The target is a GAF domain-containing protein from Alphaproteobacteria.

Target sequence: MTTLTVDLSVLMRAQTQLNQPYSLFQTVQDICEARFGFRFLTVLKNLPGTGNVMRMHSSEPDYPTGALKPMGLTEWGKVVLDGGQSWLGNSREDVLWAFPDAELILSKGCEACACAPVVWAGRCVGVLSLNAARDSYSSEDMTDINLIAQTLAPALI

Starting nanobody binder, numbered sequentially: ELQLVESGGGLVQAGGSLTVSCAASGFTFSDYVMHWSRQAPGKERELVATIKPSGRAKYADTVKGRFTISRDNAKNTLYLQMNSLKPEDTAMYYCARYEVGEGSGYYWGQGTQVTVSG

Backbone model:
């Protein structure tokens, strides 16, 4: 049994627990900590027709839940939100390109960001993001992160 | 079953060097972030170093420049090279992995004692 198969099995069980969506978010966070590491992790919900995403989960107090981000008209938003494609930034320049709030991300020492879309019925319903120091995430990591992110769909539809 | 077995501890003089190692089994070692922690008598357990599957490492400020964490994924072995040892480095040293599922938290080995005289 592959490590990813074990991760997905744990996540399927987490979906059956009380206290949703918090139980599922915490389990995703725990798996991501064990497998990849991060300085902070967030889960965003895509708000259709608004041009915004809402932060539904955050491992970092400086990035509180409930915050709205106007990501829908950004170049990042065209790739991740509209296109349903993962995005992997591994430099300061990538972070500055992707995020209007790049200064806060950079202030945490984060020059890498792995963004995995959660796609339901052909539409991106949210995004799992891991943030860390430069060159923290590989394309191989992204393959697993993308599949882990799909387990979030029930909490974001 | 998940097992972490530390070894290589001992008595060393201040200013000396020592390498401790951890043999891992029961999981795919190369897929996990691994840690060294230590606990001195009467003190709280302290994270010493962390290493990602890629080999990227982070260190506690108290050991930066003196300690080096490394891993051999082919041998399922984690290492901590400790140089310029000080009496305050005296502790039980533990290999650790974050455990997911029931009782989230760290799984620890039994530890290996490092004693720095001086």
């Amino acid at each position: 049994m592959t490590t990813l198969t074990v991760d997905l099995s744990v996540l399927m069980r987490a979906q059956t627990q009380l206290n949703q969506p918090y139980s599922l978010f915490q389990t995703v966070q725990d798996i991501c900590e064990a497998r990849f590491g991060f300085r902070f992790l967030t889960v965003l919900k895509n708000l259709p027709g608004t041009g915004n995403v809402m932060r539904m989960h955050s491992s970092e107090p400086d990035y509180p839940t409930g915050a709205l981000k106007p990501m829908g008209l950004t170049e990042w938003g065209k790739v991740v939100l509209d296109g349903g494609q993962s995005w992997l930034g591994n430099s300061r320049e990538d972070v500055l390109w992707a995020f209007p709030d790049a200064e806060l991300i950079l202030s945490k020492g984060c020059e890498a960001c792995a963004c995995a879309p959660v796609v339901w019925a052909g539409r991106c319903v949210g995004v799992l993001s891991l943030n860390a120091a430069r060159d923290s995430y590989s394309s191989e990591d992204m393959t697993d992160i993308n599949l882990i992110a799909q387990t979030l769909a029930p909490a974001l539809i | 079953e998940l097992q972490l077995v530390e070894s290589g501890g001992g008595l060393v003089q201040a200013g000396g060097s020592l390498t401790v190692s951890c043999a891992a089994s029961g999981f795919t070692f190369s897929d996990y972030v691994m840690h060294w922690s230590r606990q001195a008598p009467g003190k709280e357990r302290e994270l010493v170093a962390t290493i990602k599957p890629s080999g990227r490492a982070k260190y506690a400020d108290t050991v930066k420049g003196r300690f080096t964490i490394s891993r051999d994924n082919a041998k399922n072995t984690l290492y901590l090279q400790m140089n310029s040892l000080k009496p305050e480095d005296t502790a039980m040293y533990y290999c650790a992995r974050y455990e997911v599922g029931e009782g989230s938290g760290y799984y620890w080995g039994q530890g290996t004692q490092v004693t720095v005289s001086g």

All structures and effects on binding described here are computed predictions, not measurements.

## Candidate 1: Y98->E

In the binder's CDR3, Y98 hydrogen-bonds to target D30 and lies against helix residues D30, E33 and A34. What does glutamate do here?

Prediction: It ranks far worse, and no reliable complex emerges. Losing the ring and placing a negative charge beside two acidic residues probably both hurt.

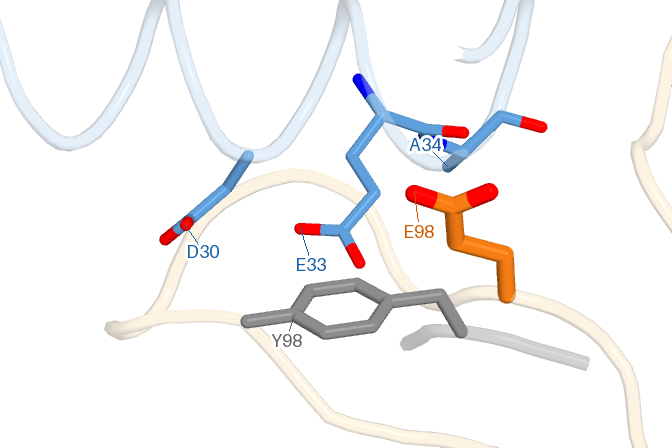
Y98->E overlaid on the earlier pose, with the old side chain gray, the new one orange, and target D30, E33 and A34 blue. Dashes in these pictures mark polar contacts in a single prediction; the text goes by what most predictions agree on, which may be fewer bonds.

## Candidate 2: Y98->F

What if binder Y98 keeps its ring but loses the hydroxyl that bonds to target D30?

Prediction: The calculation favors this mutation, making it the running best. F98 still covers target D30, E33 and A34, suggesting that the ring matters more than the hydrogen bond.

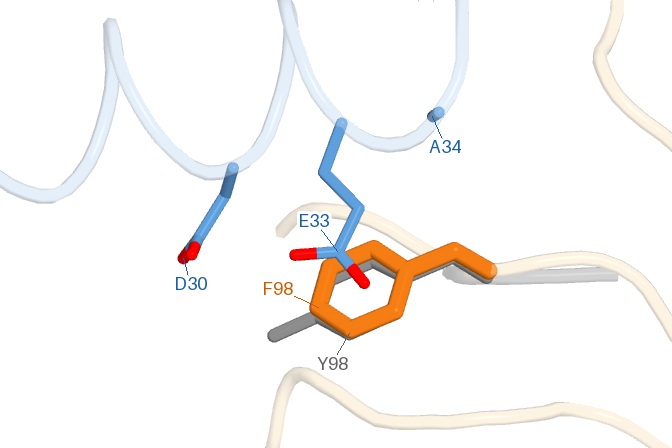
Y98->F beside target D30, E33 and A34.

## Candidate 3: S104->H

Binder S104, in CDR3, hydrogen-bonds to target D30. Can histidine take its place?

Prediction: This is expected to be a much weaker binder. H104 also bonds to D30, so the contacts do not explain the drop.

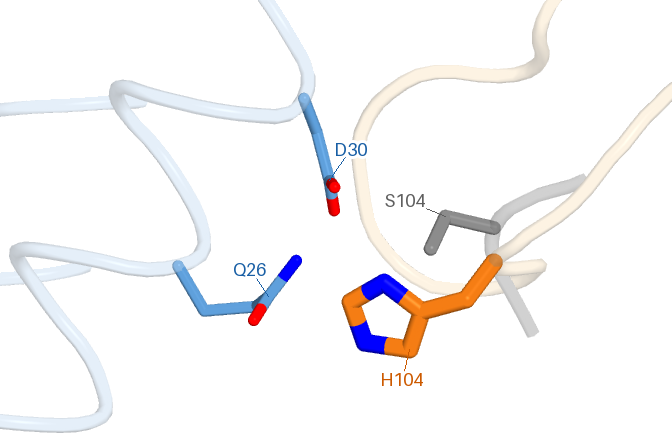
S104->H near target Q26 and D30.

## Candidate 4: P53->A

P53, in the binder's CDR2, only grazes target R35. How does alanine compare?

Prediction: It ranks about the same and is not kept. A53 has no lasting target contact, while binder K52 gains one with target S136. The proline's touch seems to contribute little.

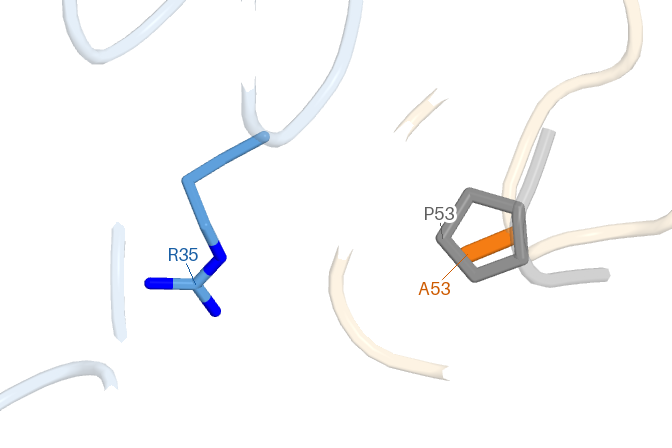
P53->A near target R35.

## Candidate 5: V33->I

V33, in the binder's CDR1, rests against target F36 and forms a backbone-to-backbone hydrogen bond with target A34. What follows from adding one carbon?

Prediction: Predicted affinity is far lower, with no dependable binding pose. Where the backbones approach this closely, there may be no room for a larger side chain.

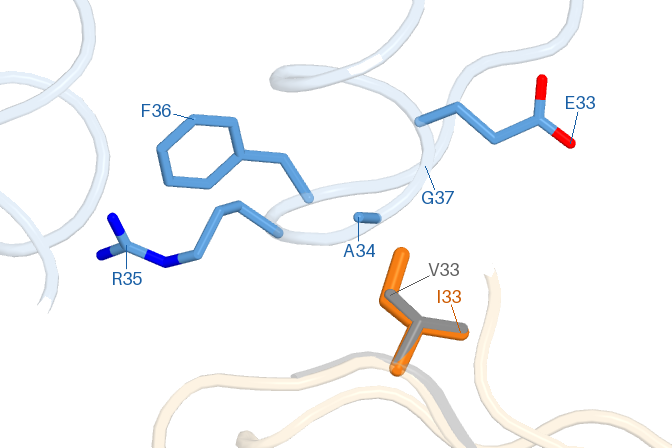
V33->I overlaid on the earlier pose, with target E33 through G37.

## Candidate 6: D31->W

Binder D31, in CDR1, touches target T3 and R35, hydrogen-bonding to T3 and, through its own backbone, to R35. How does tryptophan fare?

Prediction: The calculation strongly disfavors it and cannot place the binder with confidence. The large ring probably cannot reproduce aspartate's compact polar fit.

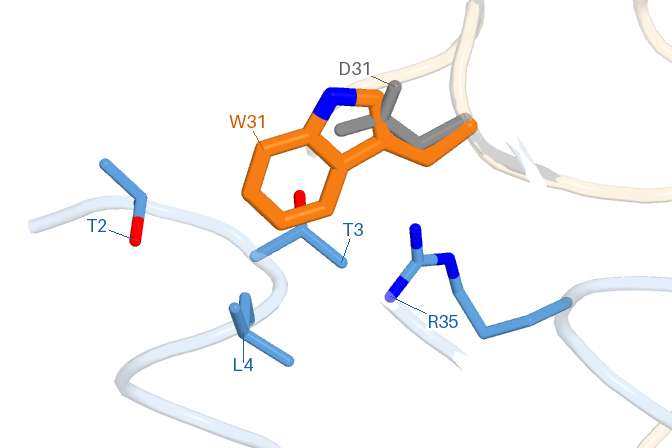
D31->W overlaid on the earlier pose, with target T2, T3, L4 and R35.

## Candidate 7: D31->P

Can rigid proline stand in for binder D31 against target T3 and R35?

Prediction: It ranks far worse. P31 still touches both and keeps the backbone bond to R35, but the hydrogen bond to T3 disappears. That loss, or the missing charge, may be responsible.

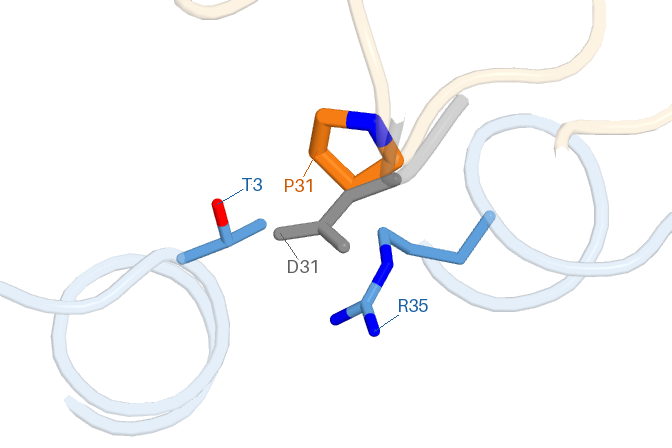
D31->P beside target T3 and R35.

## Candidate 8: K52->N

In the running best, CDR2 residue K52 hydrogen-bonds to target S136 and the backbone of target F36. What happens with asparagine?

Prediction: The mutation is predicted to diminish binding sharply, leaving no well-defined complex. A shorter, neutral side chain probably cannot reach both partners.

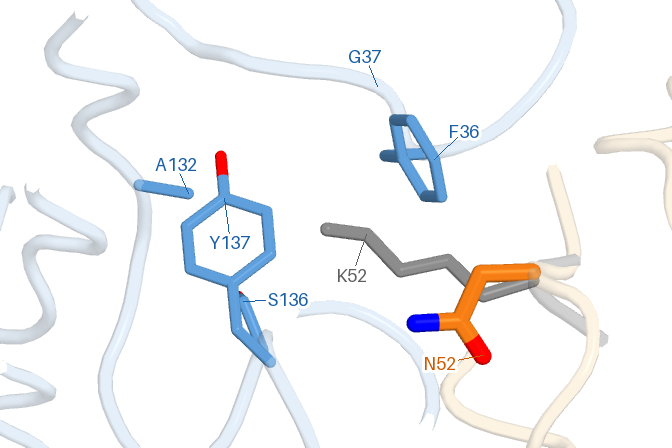
K52->N overlaid on the earlier pose, with target F36, G37, A132, S136 and Y137.

## Candidate 9: D31->N

Asparagine has nearly the shape of binder D31 but no charge. How does it suit target T3 and R35?

Prediction: A much weaker binder is expected, and its placement is uncertain. With tryptophan and proline also disfavored, the negative charge likely matters, perhaps by attracting R35.

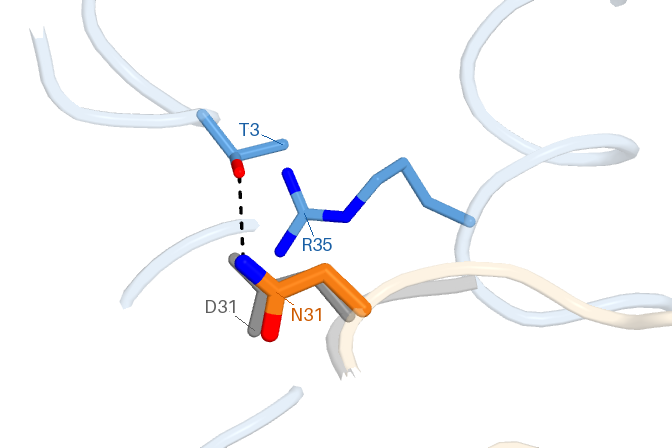
D31->N with target T3 and R35.

## Candidate 10: S104->R

What if arginine replaces binder S104, the hydrogen-bond partner of target D30?

Prediction: Predicted affinity is essentially unchanged, and serine stays. R104 lies against D30 and forms a salt bridge with it, while binder K52 loses its bond to the target F36 backbone. Gain and loss may cancel.

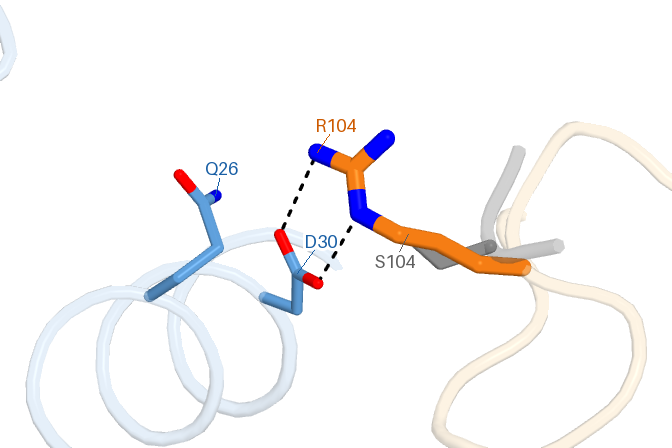
S104->R near target Q26 and D30.

## Candidate 11: S104->Y

Tyrosine, like binder S104, has a hydroxyl to offer target D30. How does it rank?

Prediction: It ranks far worse, without a convincing pose. The bulky ring probably carries the hydroxyl out of position and lacks arginine's compensating charge.

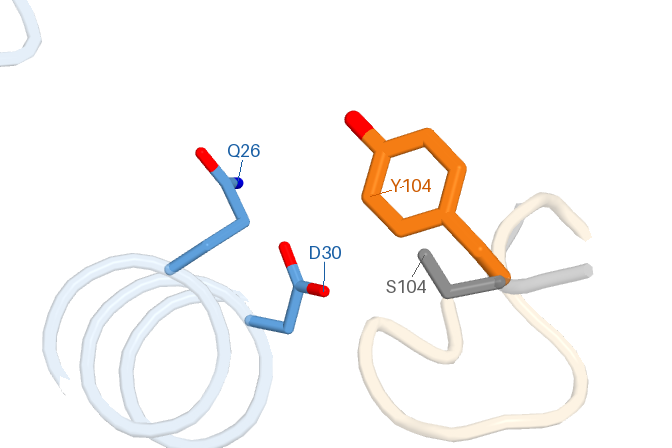
S104->Y overlaid on the earlier pose, with target Q26 and D30.

## Candidate 12: Y32->N

Y32, in the binder's CDR1, nestles against target T3, A34 and R35. What does a small amide do instead?

Prediction: Computed affinity is much lower. N32 hydrogen-bonds to R35, and binder R56 gains a bond to the target D135 backbone. However, the ring's packing is gone, as is binder D31's backbone bond to R35, suggesting that tyrosine helps seat CDR1.

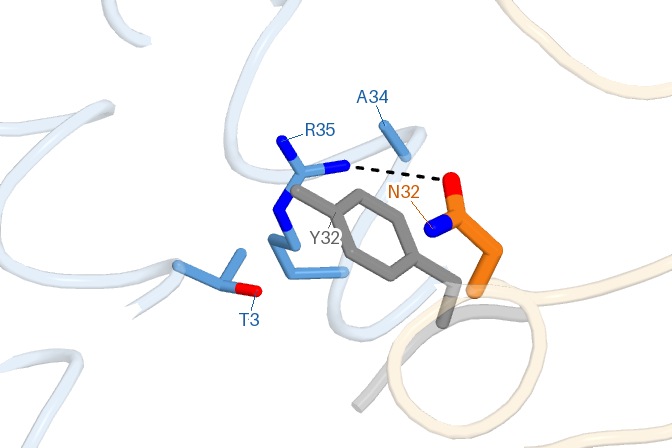
Y32->N beside target T3, A34 and R35.

## Candidate 13: F98->G

Binder F98 covers target D30, E33 and A34. What is the effect of removing its side chain?

Prediction: Glycine is heavily disfavored by the calculation, which finds no reliable arrangement. Like the glutamate result, this points to a need for a ring against the helix.

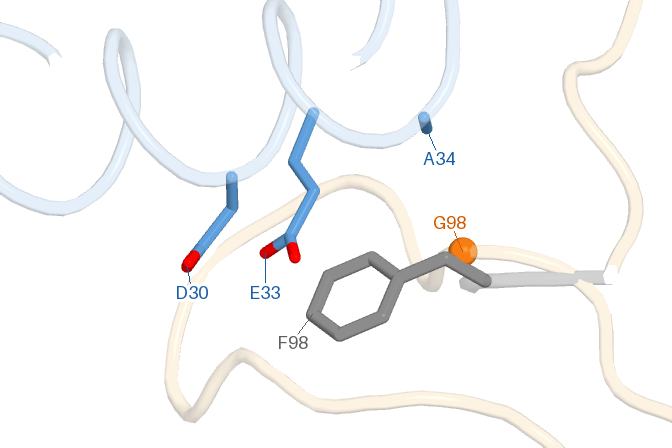
F98->G with target D30, E33 and A34.

## Candidate 14: E99->V

E99, in the binder's CDR3, makes no consistent contact with the target. Does valine change anything?

Prediction: It is predicted to boost binding greatly and joins F98 in the running best. V99 makes no consistent contact either. Binder S104 now presses against target D30, and binder K52 trades its hydrogen bond to target S136 for packing. These shifts hardly explain the gain; removing a negative charge near an acidic helix, or steadying CDR3, might.

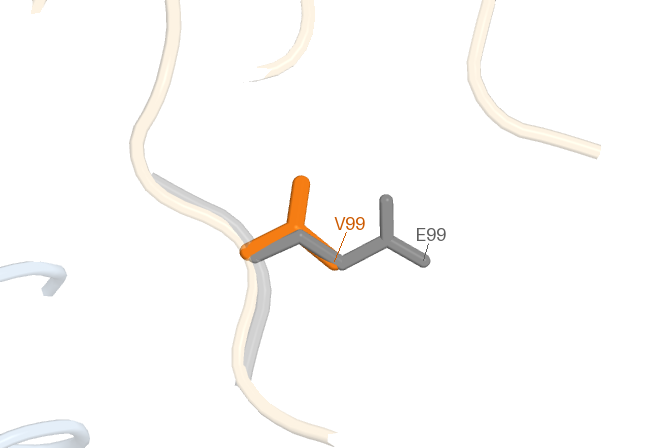
E99->V, with no target residue close enough to show.

## Candidate 15: S104->M

Binder S104 now both touches and hydrogen-bonds to target D30. How does flexible, nonpolar methionine compare?

Prediction: The candidate ranks far worse, and its docking is unresolved. Methionine likely adds bulk while offering D30 neither a hydrogen bond nor an opposite charge.

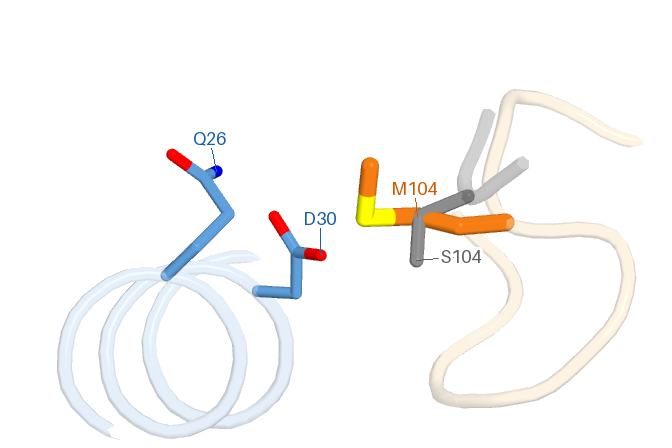
S104->M overlaid on the earlier pose, with target Q26 and D30.

## Candidate 16: Y106->L

In the running best, CDR3 residue Y106 hydrogen-bonds to target E33. What does leucine do there?

Prediction: This is expected to be a weaker binder. L106 holds no stable target contact, presumably because it lacks tyrosine's reach and hydroxyl.

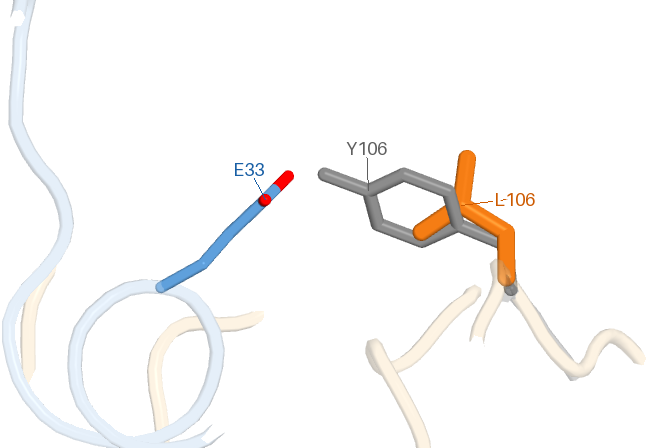
Y106->L near target E33.

## Candidate 17: K58->D

K58, in the binder's CDR2, has no persistent target contact. What comes of reversing its charge?

Prediction: Predicted affinity is higher, and this becomes the running best. D58 only brushes target A133, but binder S54 gains a hydrogen bond to the target D135 backbone. Binder K52 settles against target F36 and G37, losing its bond to the F36 backbone. The benefit may be indirect, through a better-seated CDR2.

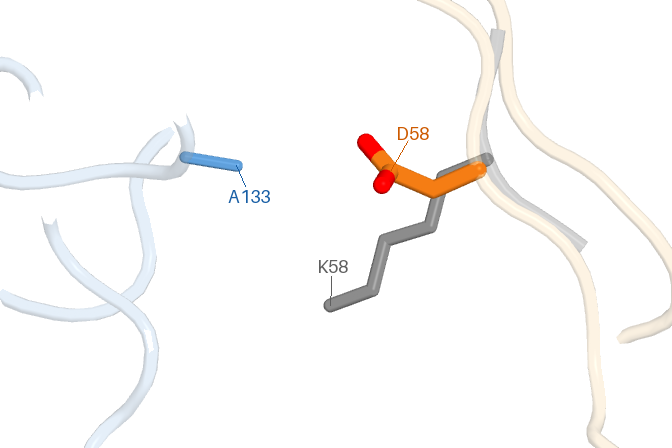
K58->D near target A133.

## Candidate 18: Y106->N

Asparagine can also donate a hydrogen bond. Can it replace binder Y106 opposite target E33?

Prediction: It is predicted to diminish binding greatly, and no trustworthy pose results. Like leucine, it is probably too short to reach E33.

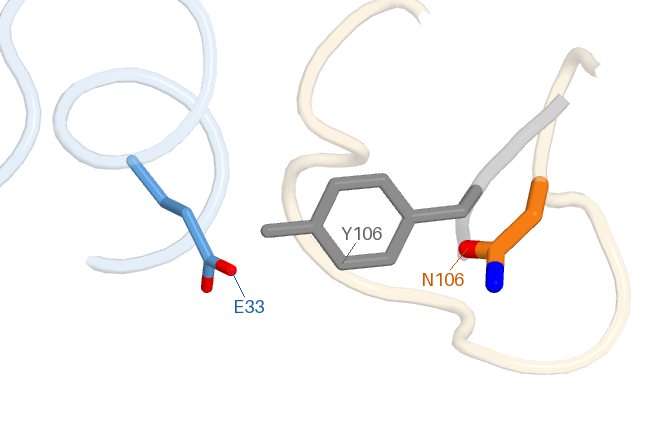
Y106->N overlaid on the earlier pose, with target E33.

## What the predictions favor

The best design overall is candidate 17, which carries Y98->F, E99->V and K58->D. It ranks far better than the start and has a confidently predicted interface.

Final sequence: ELQLVESGGGLVQAGGSLTVSCAASGFTFSDYVMHWSRQAPGKERELVATIKPSGRADYADTVKGRFTISRDNAKNTLYLQMNSLKPEDTAMYYCARFVVGEGSGYYWGQGTQVTVSG

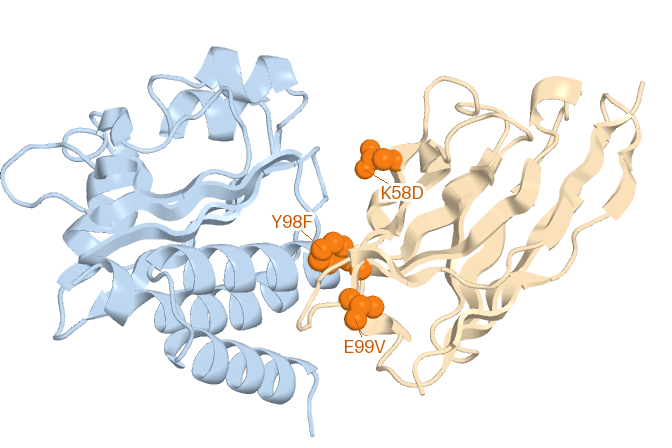
The final complex, with the target pale blue, the binder pale orange, and the side chains from Y98->F, E99->V and K58->D as orange spheres.

The predictions favor a binder that grips the target helix around D30 to F36 with CDR1 and CDR3, and the target loop around R134 to S136 with CDR2.

In the binder's CDR3, they favor a ring at 98, phenylalanine over tyrosine, and the long hydrogen-bond donor Y106 for target E33. Small, polar S104 suits target D30; of its replacements, only arginine holds level. Valine beats glutamate at 99 without steady target contact. Binder V100 rests on target D30 and I31, although no alternative is tested.

In CDR1, the preference is for acidic D31 and aromatic Y32 against target T3 and R35, with compact V33 where the backbones meet. In CDR2, it is for long, positive K52 and for aspartate over lysine at 58, while the untested S54 and R56 bond to the target loop's backbone.

The changes to avoid in the binder are losing the rings at 32, 98 or 106, neutralizing 31, enlarging 33, shortening 52, and adding uncharged bulk at 104.